Student: Which surface of the target does this nanobody cover?

Tutor: It lies across a patch of helices, a connecting loop and the edge of a strand on a Flavobacterium protein containing a ribosomal protein L7/L12 C-terminal domain. The structures and binding effects here are all computed predictions, not experimental findings.

Student: The target sequence is: MANQIKDPIQLQVKQKEMVKIIFDGWEVGMKKIPFVKLLNERASLSLTDAKKLKDRLVDDNEIVEIKVINENLAKEILKEAQKLKVKGKILFD

The starting binder is: QLQLVESGGGLVQAGGSMRLSCAASRNISSDSVGWHRQAPGKQRELVANITPVVIIYADSVKGRFTISRDNTKNTVYLQMNSLKVEDTAVYYCAADPKSDDEEYWGQGTQVTVSS

Predicted complex (target, then binder):
Amino acid sequence: MANQIKDPIQLQVKQKEMVKIIFDGWEVGMKKIPFVKLLNERASLSLTDAKKLKDRLVDDNEIVEIKVINENLAKEILKEAQKLKVKGKILFD
Amino acid sequence: QLQLVESGGGLVQAGGSMRLSCAASRNISSDSVGWHRQAPGKQRELVANITPVVIIYADSVKGRFTISRDNTKNTVYLQMNSLKVEDTAVYYCAADPKSDDEEYWGQGTQVTVSS
């Protein structure tokens, strides 16, 4: 596991510059386990929290929002999620 | 091994503000750290989570609560504004470091919001 991310970022100072990903659905054939792993590896969420977020999206049909430290990472996460048949978009604040 | 100690809870009037602190026994800058809460008779729920790269809030607290991290003090904070009676709960700090398989929890701090 230990994702290769060793780039701690001073998130405290930069919150207003963060980019939102909105996950608002999924298509038939969504790859649930890979989506949980994507959140764990690229968003550094614990497996427990990544699974809970997936459950909100899939089982509860909720719109799920995450704030990401920069646009490039947000785009990468969304792109990979879409390959797994998760629907979503990026909102800029 | 990781020890987490919450502080800052207490009694506050609705509409008020309060800041919770979660002090860790070691550096947690690379960890997923979250605040959870459990009201009487309810299941524990995630309130906010901070990782090195993302922040997540429960829908019920968005716009009112802010999670932050001070890596120089190994501390994660939860700033709670516009408090409602429904926010009354025991608040727990939890960490799930990727370096081991253990999930670590603090003892909890009571937050009571009076109307």

Numbering runs sequentially along each chain, without an antibody scheme. In the binder's CDR2, Val53 rests against target Ala43, Ile69 and Leu73, while Glu102 in CDR3 has no lasting contact. Do leucine in place of Val53 and lysine in place of Glu102 do anything to binding at all?

Tutor: Yes, they weaken predicted binding. No reliable bound structure emerges, so contacts cannot explain why. The starting design remains the running best, the base for each candidate until one outranks it.

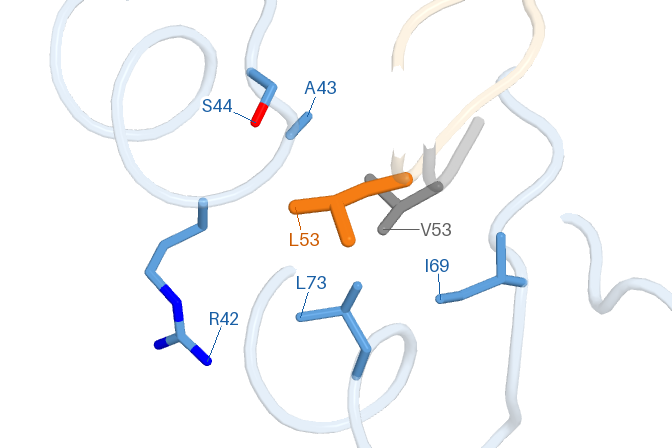
Leucine (orange) in place of binder Val53 (gray), with target residues including Ala43, Ile69 and Leu73 in blue. Throughout, dashed lines are the polar contacts of just the one model drawn; a bond that most other predictions lack is treated as absent in the text.

Student: In which direction does leucine in place of Val53 push binding on its own?

Tutor: Sharply downward in the prediction, again without a dependable pose. The longer side chain may be hard to accommodate in this sequence background.

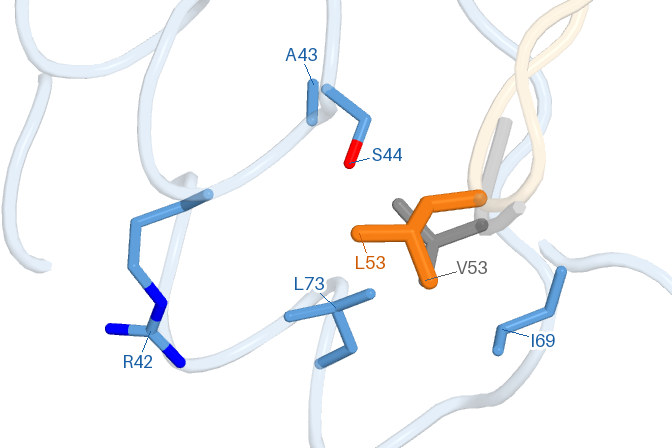
Leucine in place of Val53, near target Ala43, Ile69 and Leu73.

Student: Binder Val54 nestles against target Ala43, Leu45 and Val68; Ser29 in CDR1 has no regular partner. How would binding shift with glycine in place of Val54 and threonine in place of Ser29?

Tutor: It is predicted to weaken greatly, leaving the binder's placement uncertain. Glycine plausibly leaves a hydrophobic gap, though the mutations are not separated.

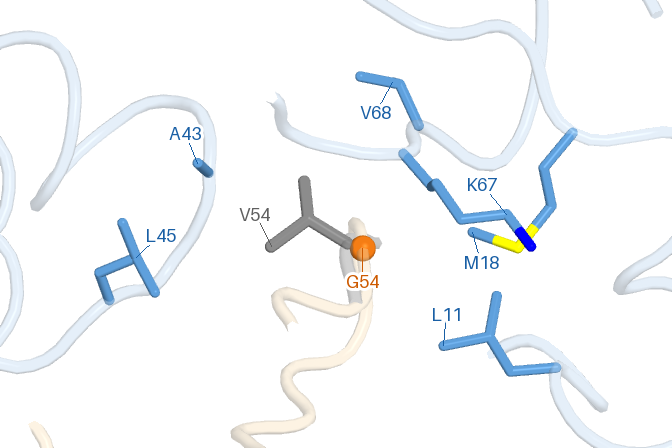
Glycine in place of Val54, overlaid on the earlier pose, with target Ala43, Leu45 and Val68.

Student: Binder Tyr57 grazes target Gln15 and Arg56, and binder Glu103 grazes target Thr48. Do phenylalanine in place of Tyr57 and tyrosine in place of Glu103 affect binding?

Tutor: Yes, they strengthen modelled binding, and both enter the running best. The phenylalanine stays peripheral, but the new tyrosine lies against target Thr48 and Asp49 and hydrogen-bonds to the latter. A neutral donor probably suits that acidic neighbour better than glutamate, although either mutation could contribute.

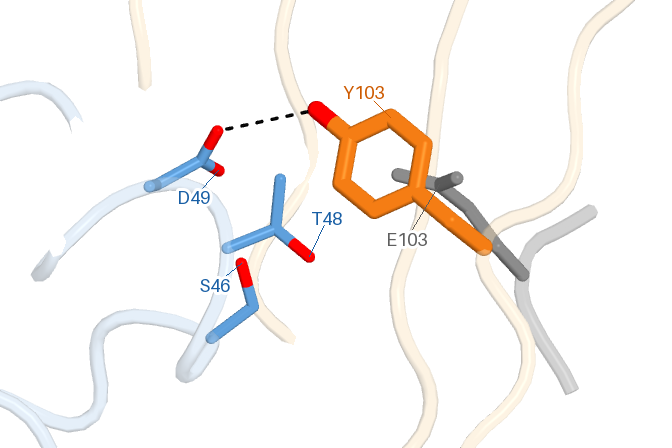
Tyrosine in place of Glu103, near target Ser46, Thr48 and Asp49.

Student: Asp96 in CDR3 leans on target Ser46, and binder Val53 on its hydrophobic patch. Which way do serine in place of Asp96 and leucine in place of Val53 push binding?

Tutor: Strongly upward, by prediction, and both are carried forward. The serine hydrogen-bonds to target Ser46. The leucine keeps valine's contacts, including a backbone hydrogen bond with target Ile69, and adds target Ser44. CDR3 also gains hydrogen bonds to target Asn40 and Thr48. Since leucine alone fares badly in the starting design, its effect may depend on how CDR3 settles.

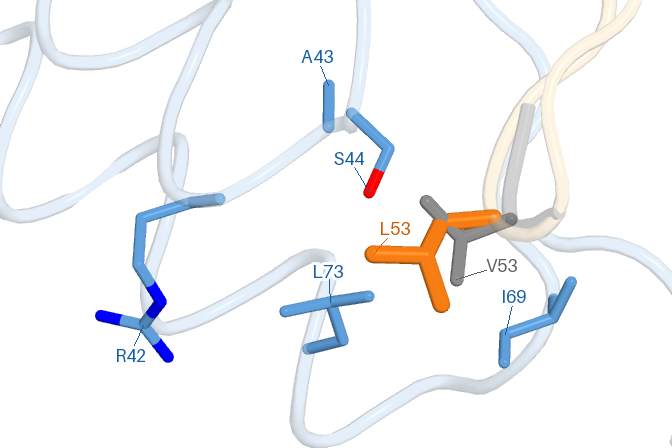
Leucine in place of Val53, with target Ala43, Ser44, Ile69 and Leu73.

Student: Given those contacts, how would binding shift with valine in place of Leu53 and glutamate in place of Ser96?

Tutor: It is expected to weaken greatly. The glutamate hydrogen-bonds to target Ser46 and Thr48, but the binder shifts, CDR3 loses its backbone bonds to target Asn40 and Thr48, and the valine misses target Ser44. A longer, charged side chain may unsettle the loop.

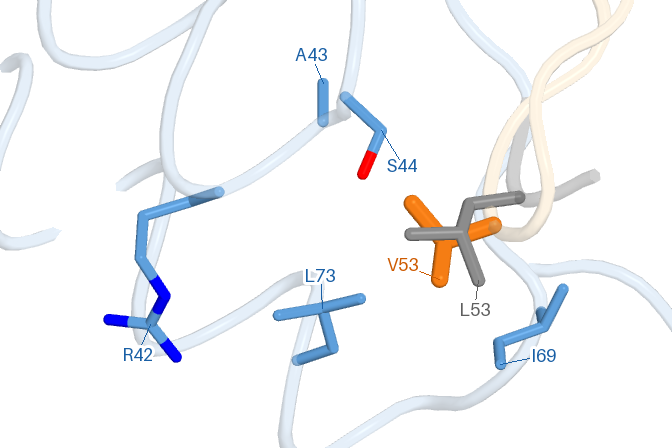
Valine in place of binder Leu53, near target Ala43, Ser44 and Ile69.

Student: Ser32 in CDR1 sits against target Leu45 and Ser46 and hydrogen-bonds to target Asp49. Binder Pro52 skims target Ser44 and Ile69. Do arginine in place of Ser32 and valine in place of Pro52 do anything?

Tutor: Yes, predicted binding falls steeply. The valine remains marginal, while the arginine trades the bond to target Asp49 for one to the backbone of target Ser44. CDR3 loses bonds to target Ser46 and Asn40, perhaps through crowding.

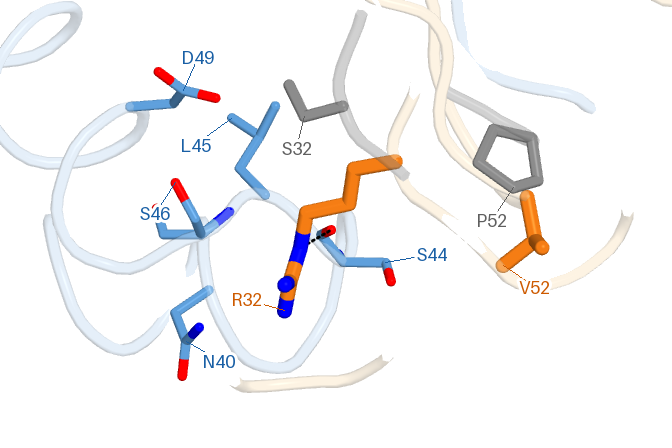
Arginine in place of Ser32 and valine in place of Pro52, near target Ser44, Leu45 and Ser46.

Student: Binder Phe57 brushes target Gln15, Arg56 and Lys67. In which direction does arginine in place of Phe57, together with asparagine in place of Ser32, push binding?

Tutor: Far downward, as computed. The asparagine keeps the bond to target Asp49 but loses serine's packing, and the arginine brings positive charge near target Lys67. Poorer fit and repulsion could both matter.

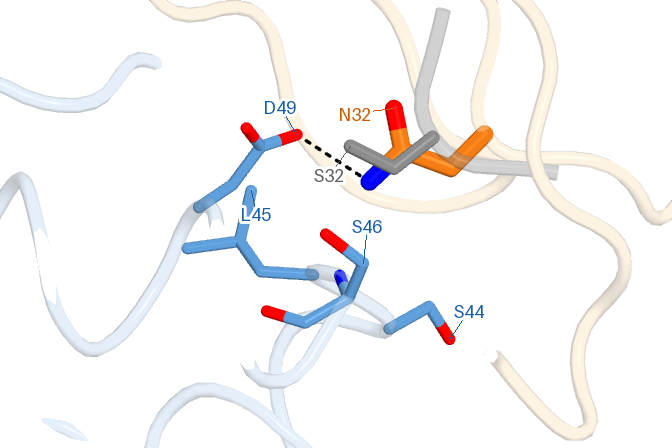
Asparagine in place of Ser32, near target Leu45, Ser46 and Asp49.

Student: Asp100 in CDR3 only just reaches target Ser46, Leu47 and Thr48. How would binding shift with glycine in place of Asp100?

Tutor: It is predicted to strengthen, so glycine joins the running best. The contacts do not explain this: glycine merely grazes target Leu47, and CDR3 loses some contact with target Asn40 and Thr48. Extra backbone freedom or the removal of a charge might help.

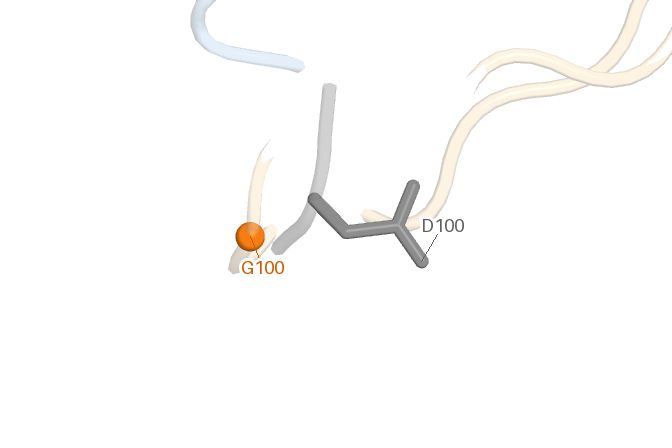
Glycine in place of Asp100, with no target residue close enough to draw.

Student: Binder Thr51 hydrogen-bonds to the backbone of target Ala43 and touches target Ser44 and Leu45. Binder Ile55 meets target Gln15 and Met18. Do phenylalanine in place of Thr51 and tryptophan in place of Ile55 change binding?

Tutor: Yes, modelled binding is much weaker. The phenylalanine reaches target Leu45 and Asp49 but lacks threonine's hydrogen bond. The tryptophan covers target Met18, Lys67 and Ile69. Binder Ser32 and Leu53 lose packing, suggesting that the added bulk disturbs a close fit.

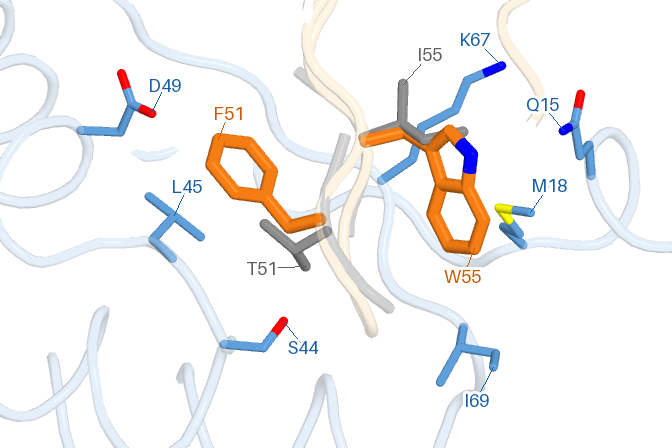
Tryptophan in place of Ile55 and phenylalanine in place of Thr51, with target Met18, Leu45, Asp49 and Lys67.

Student: Back at the serine bonded to target Asp49, which way does histidine in place of Ser32 push binding?

Tutor: Steeply downward in the prediction, with no trustworthy arrangement of the complex. The ring is probably too large for the space beside target Leu45 and Ser46.

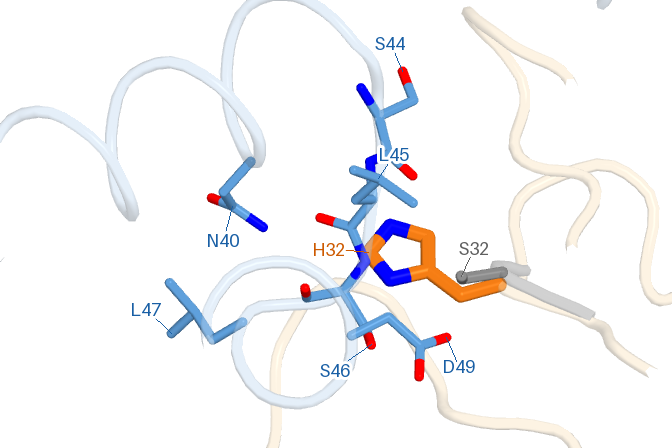
Histidine in place of Ser32, overlaid on the earlier pose, with target Leu45, Ser46 and Asp49.

Student: Binder Phe57 now only skims target Arg56. How would binding shift with threonine in place of Phe57?

Tutor: Predicted binding stays about level, and the running best keeps phenylalanine. The threonine has no persistent contact, and binder Ile55 and Ile67 let go of target Gln15. Apparently neither the ring nor those contacts are essential.

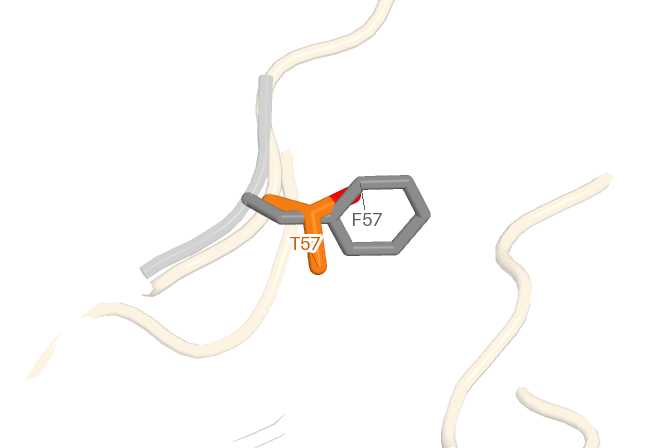
Threonine in place of Phe57, with no target residue near enough to show.

Student: Does leucine in place of Val54, which fits against target Ala43, Leu45 and Val68, do anything at all?

Tutor: Yes, it greatly weakens predicted binding. Leucine touches the same residues, though binder Tyr103 loses a hydrogen bond to target Lys52. That hardly explains so large a drop; the site may need valine's particular shape.

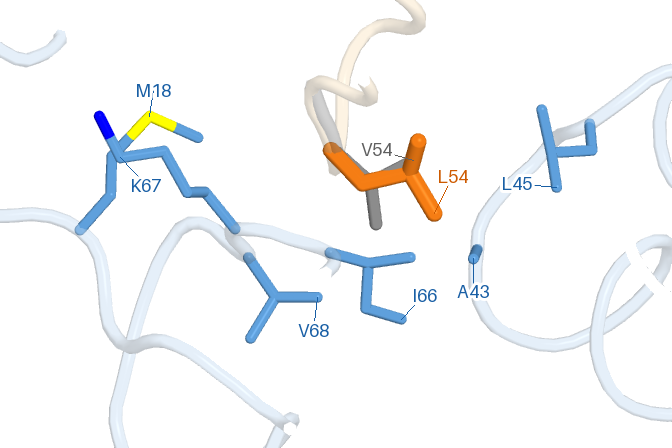
Leucine in place of Val54, near target Ala43, Leu45 and Val68.

Student: Binder Ile56 presses against the target's Leu45, Leu53 and Ile66, while binder Ala58 has no stable contact. In which direction do methionine in place of Ile56 and glutamate in place of Ala58 push binding?

Tutor: Downward, as modelled. The methionine retains only target Ile66, and the glutamate finds no partner. Reduced hydrophobic packing is a plausible cause, though the added charge could contribute.

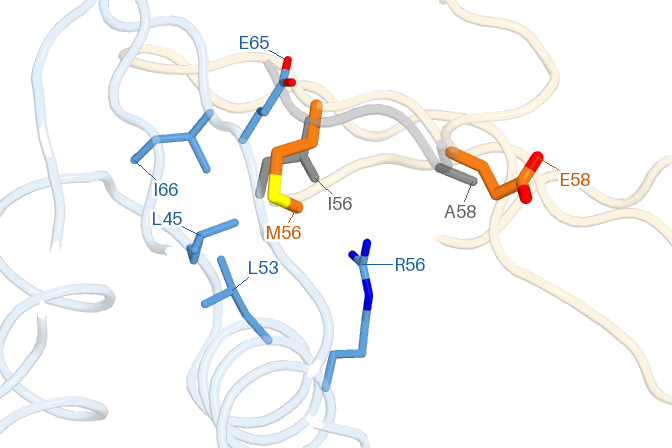
Methionine in place of Ile56 and glutamate in place of Ala58, with target Leu45, Leu53 and Ile66.

Student: Binder Leu53 and Lys98 both touch target Ser44, and the lysine's backbone bonds to target Asn40. How would binding shift with valine in place of Leu53 and leucine in place of Lys98?

Tutor: It is expected to weaken. The new leucine preserves lysine's contacts, but the valine falls short of target Ser44, and binder Asp59 comes near the similarly charged target Glu62. Either difference might be costly.

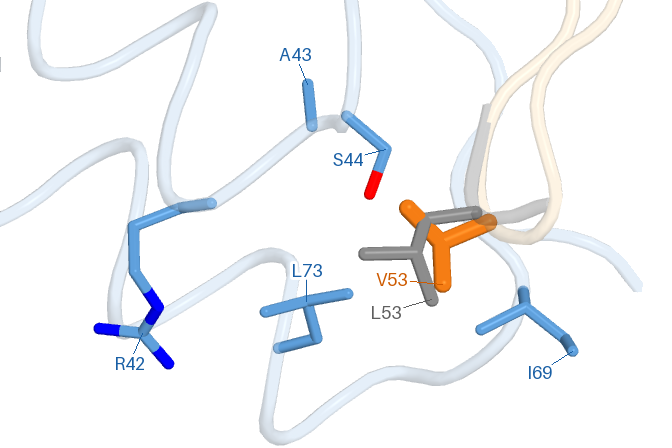
Valine in place of binder Leu53, with target Ser44, Ile69 and Leu73.

Student: Binder Asn49 lightly touches target Leu45 and Asp49. Does lysine in place of Asn49 affect binding?

Tutor: Yes, computed binding weakens despite a new salt bridge with target Asp49. Binder Ser32 and Ile56 lose some packing, and binder Tyr103 loses its bond to target Lys52. Making room for lysine seems to cost more than the charge pair returns.

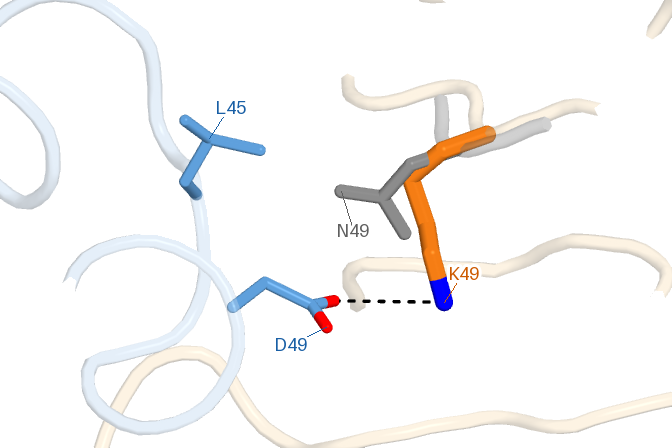
Lysine in place of Asn49, near target Leu45 and Asp49.

Student: Binder Thr51 bonds to the backbone of target Ala43, and binder Asp101 brushes target Thr48. Which way do isoleucine in place of Thr51 and glutamate in place of Asp101 push binding?

Tutor: Far downward, by prediction, with the pose unresolved. Like phenylalanine, isoleucine lacks threonine's hydroxyl, which suggests that the hydrogen bond matters, although neither candidate isolates it.

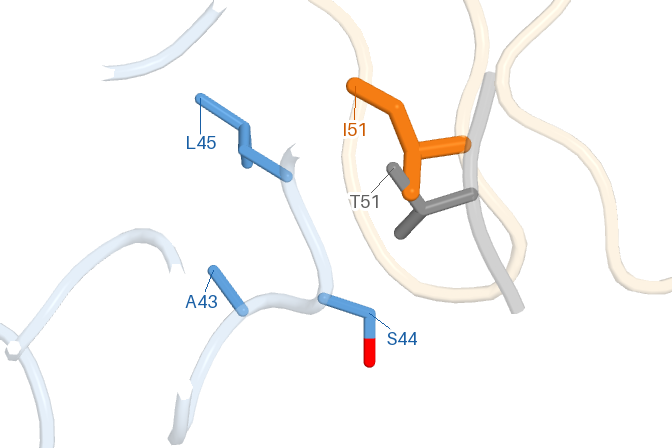
Isoleucine in place of Thr51, near target Ala43, Ser44 and Leu45.

Student: How would binding shift with tryptophan in place of Ser32, beside target Leu45, Ser46 and Asp49?

Tutor: It is predicted to weaken greatly, and no convincing bound structure appears. As with arginine, asparagine and histidine, the likely trouble is too much bulk in a tight space.

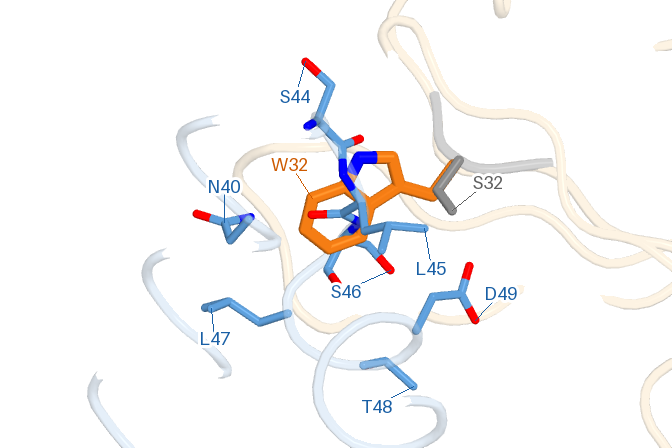
Tryptophan in place of Ser32, overlaid on the earlier pose, with target Leu45, Ser46 and Asp49.

Student: Binder Lys98 meets target Asn40 and Ser44, while binder Asp101 scarcely reaches target Thr48. Do tyrosine in place of Lys98 and tryptophan in place of Asp101 do anything to binding?

Tutor: Yes, they weaken it in the prediction. The tyrosine engages target Asn40 more fully, and the tryptophan spreads over target Leu47, Thr48 and Lys51. These added contacts leave the decline unexplained.

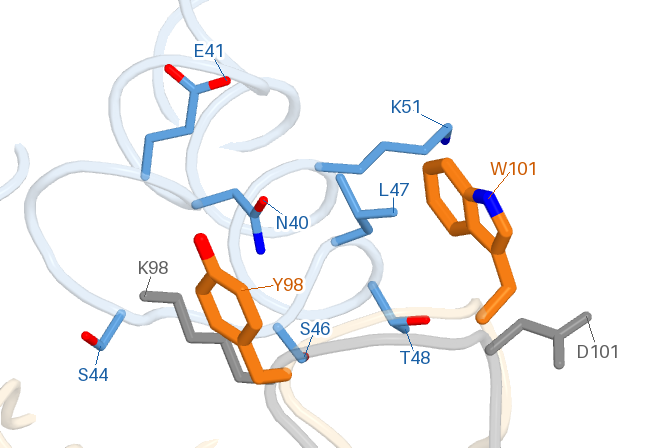
Tyrosine in place of Lys98 and tryptophan in place of Asp101, with target Asn40, Leu47, Thr48 and Lys51.

Student: Which candidate ranks highest overall?

Tutor: The one carrying Leu53, Phe57, Ser96, Gly100 and Tyr103. It is predicted to bind far better than the starting design, with a confidently modelled interface.

Its sequence is: QLQLVESGGGLVQAGGSMRLSCAASRNISSDSVGWHRQAPGKQRELVANITPLVIIFADSVKGRFTISRDNTKNTVYLQMNSLKVEDTAVYYCAASPKSGDEYYWGQGTQVTVSS

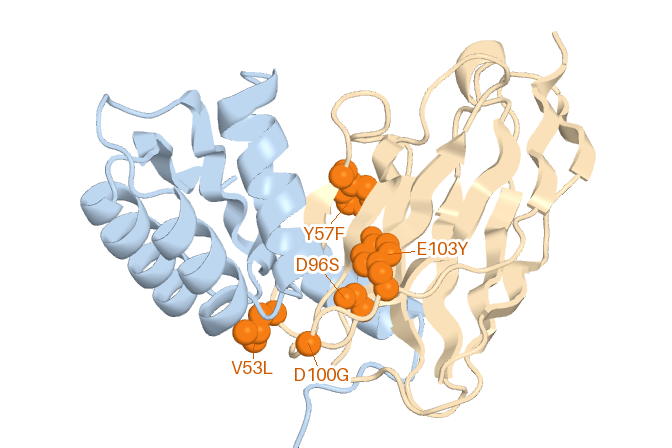
The whole final complex, with the target pale blue, the binder pale orange and side chains that differ from the start as orange spheres.

Student: What does this target want from a binder?

Tutor: The predictions favor a closely fitted hydrophobic CDR2. Binder Leu53, Val54, Ile55 and Ile56 cover target Met18, Ala43, Leu45 and the strand around Val68, with backbone bonds to target Lys67 and Ile69. Binder position 54 prefers valine even to leucine, while leucine at 53 is favored only alongside other mutations. In the framework, binder Lys62 adds a salt bridge to target Glu65.

Along the target stretch from Ala43 to Asp49, the predictions favor small hydroxyl side chains: binder Ser32, Thr51 and Ser96. In CDR3 they also favor glycine at 100, and the highest-ranked candidate has Tyr103 bonding to target Asp49 and Lys52. Binder position 57 accepts phenylalanine or threonine.

They disfavor larger residues at binder position 32 and lysine at 49. With less certainty, because the mutations come in pairs, they also disfavor losing the hydroxyl at 51, acidic residues at 96, arginine at 57, and large aromatics at 55, 98 and 101. Preserving the close fit appears to matter more than adding contacts.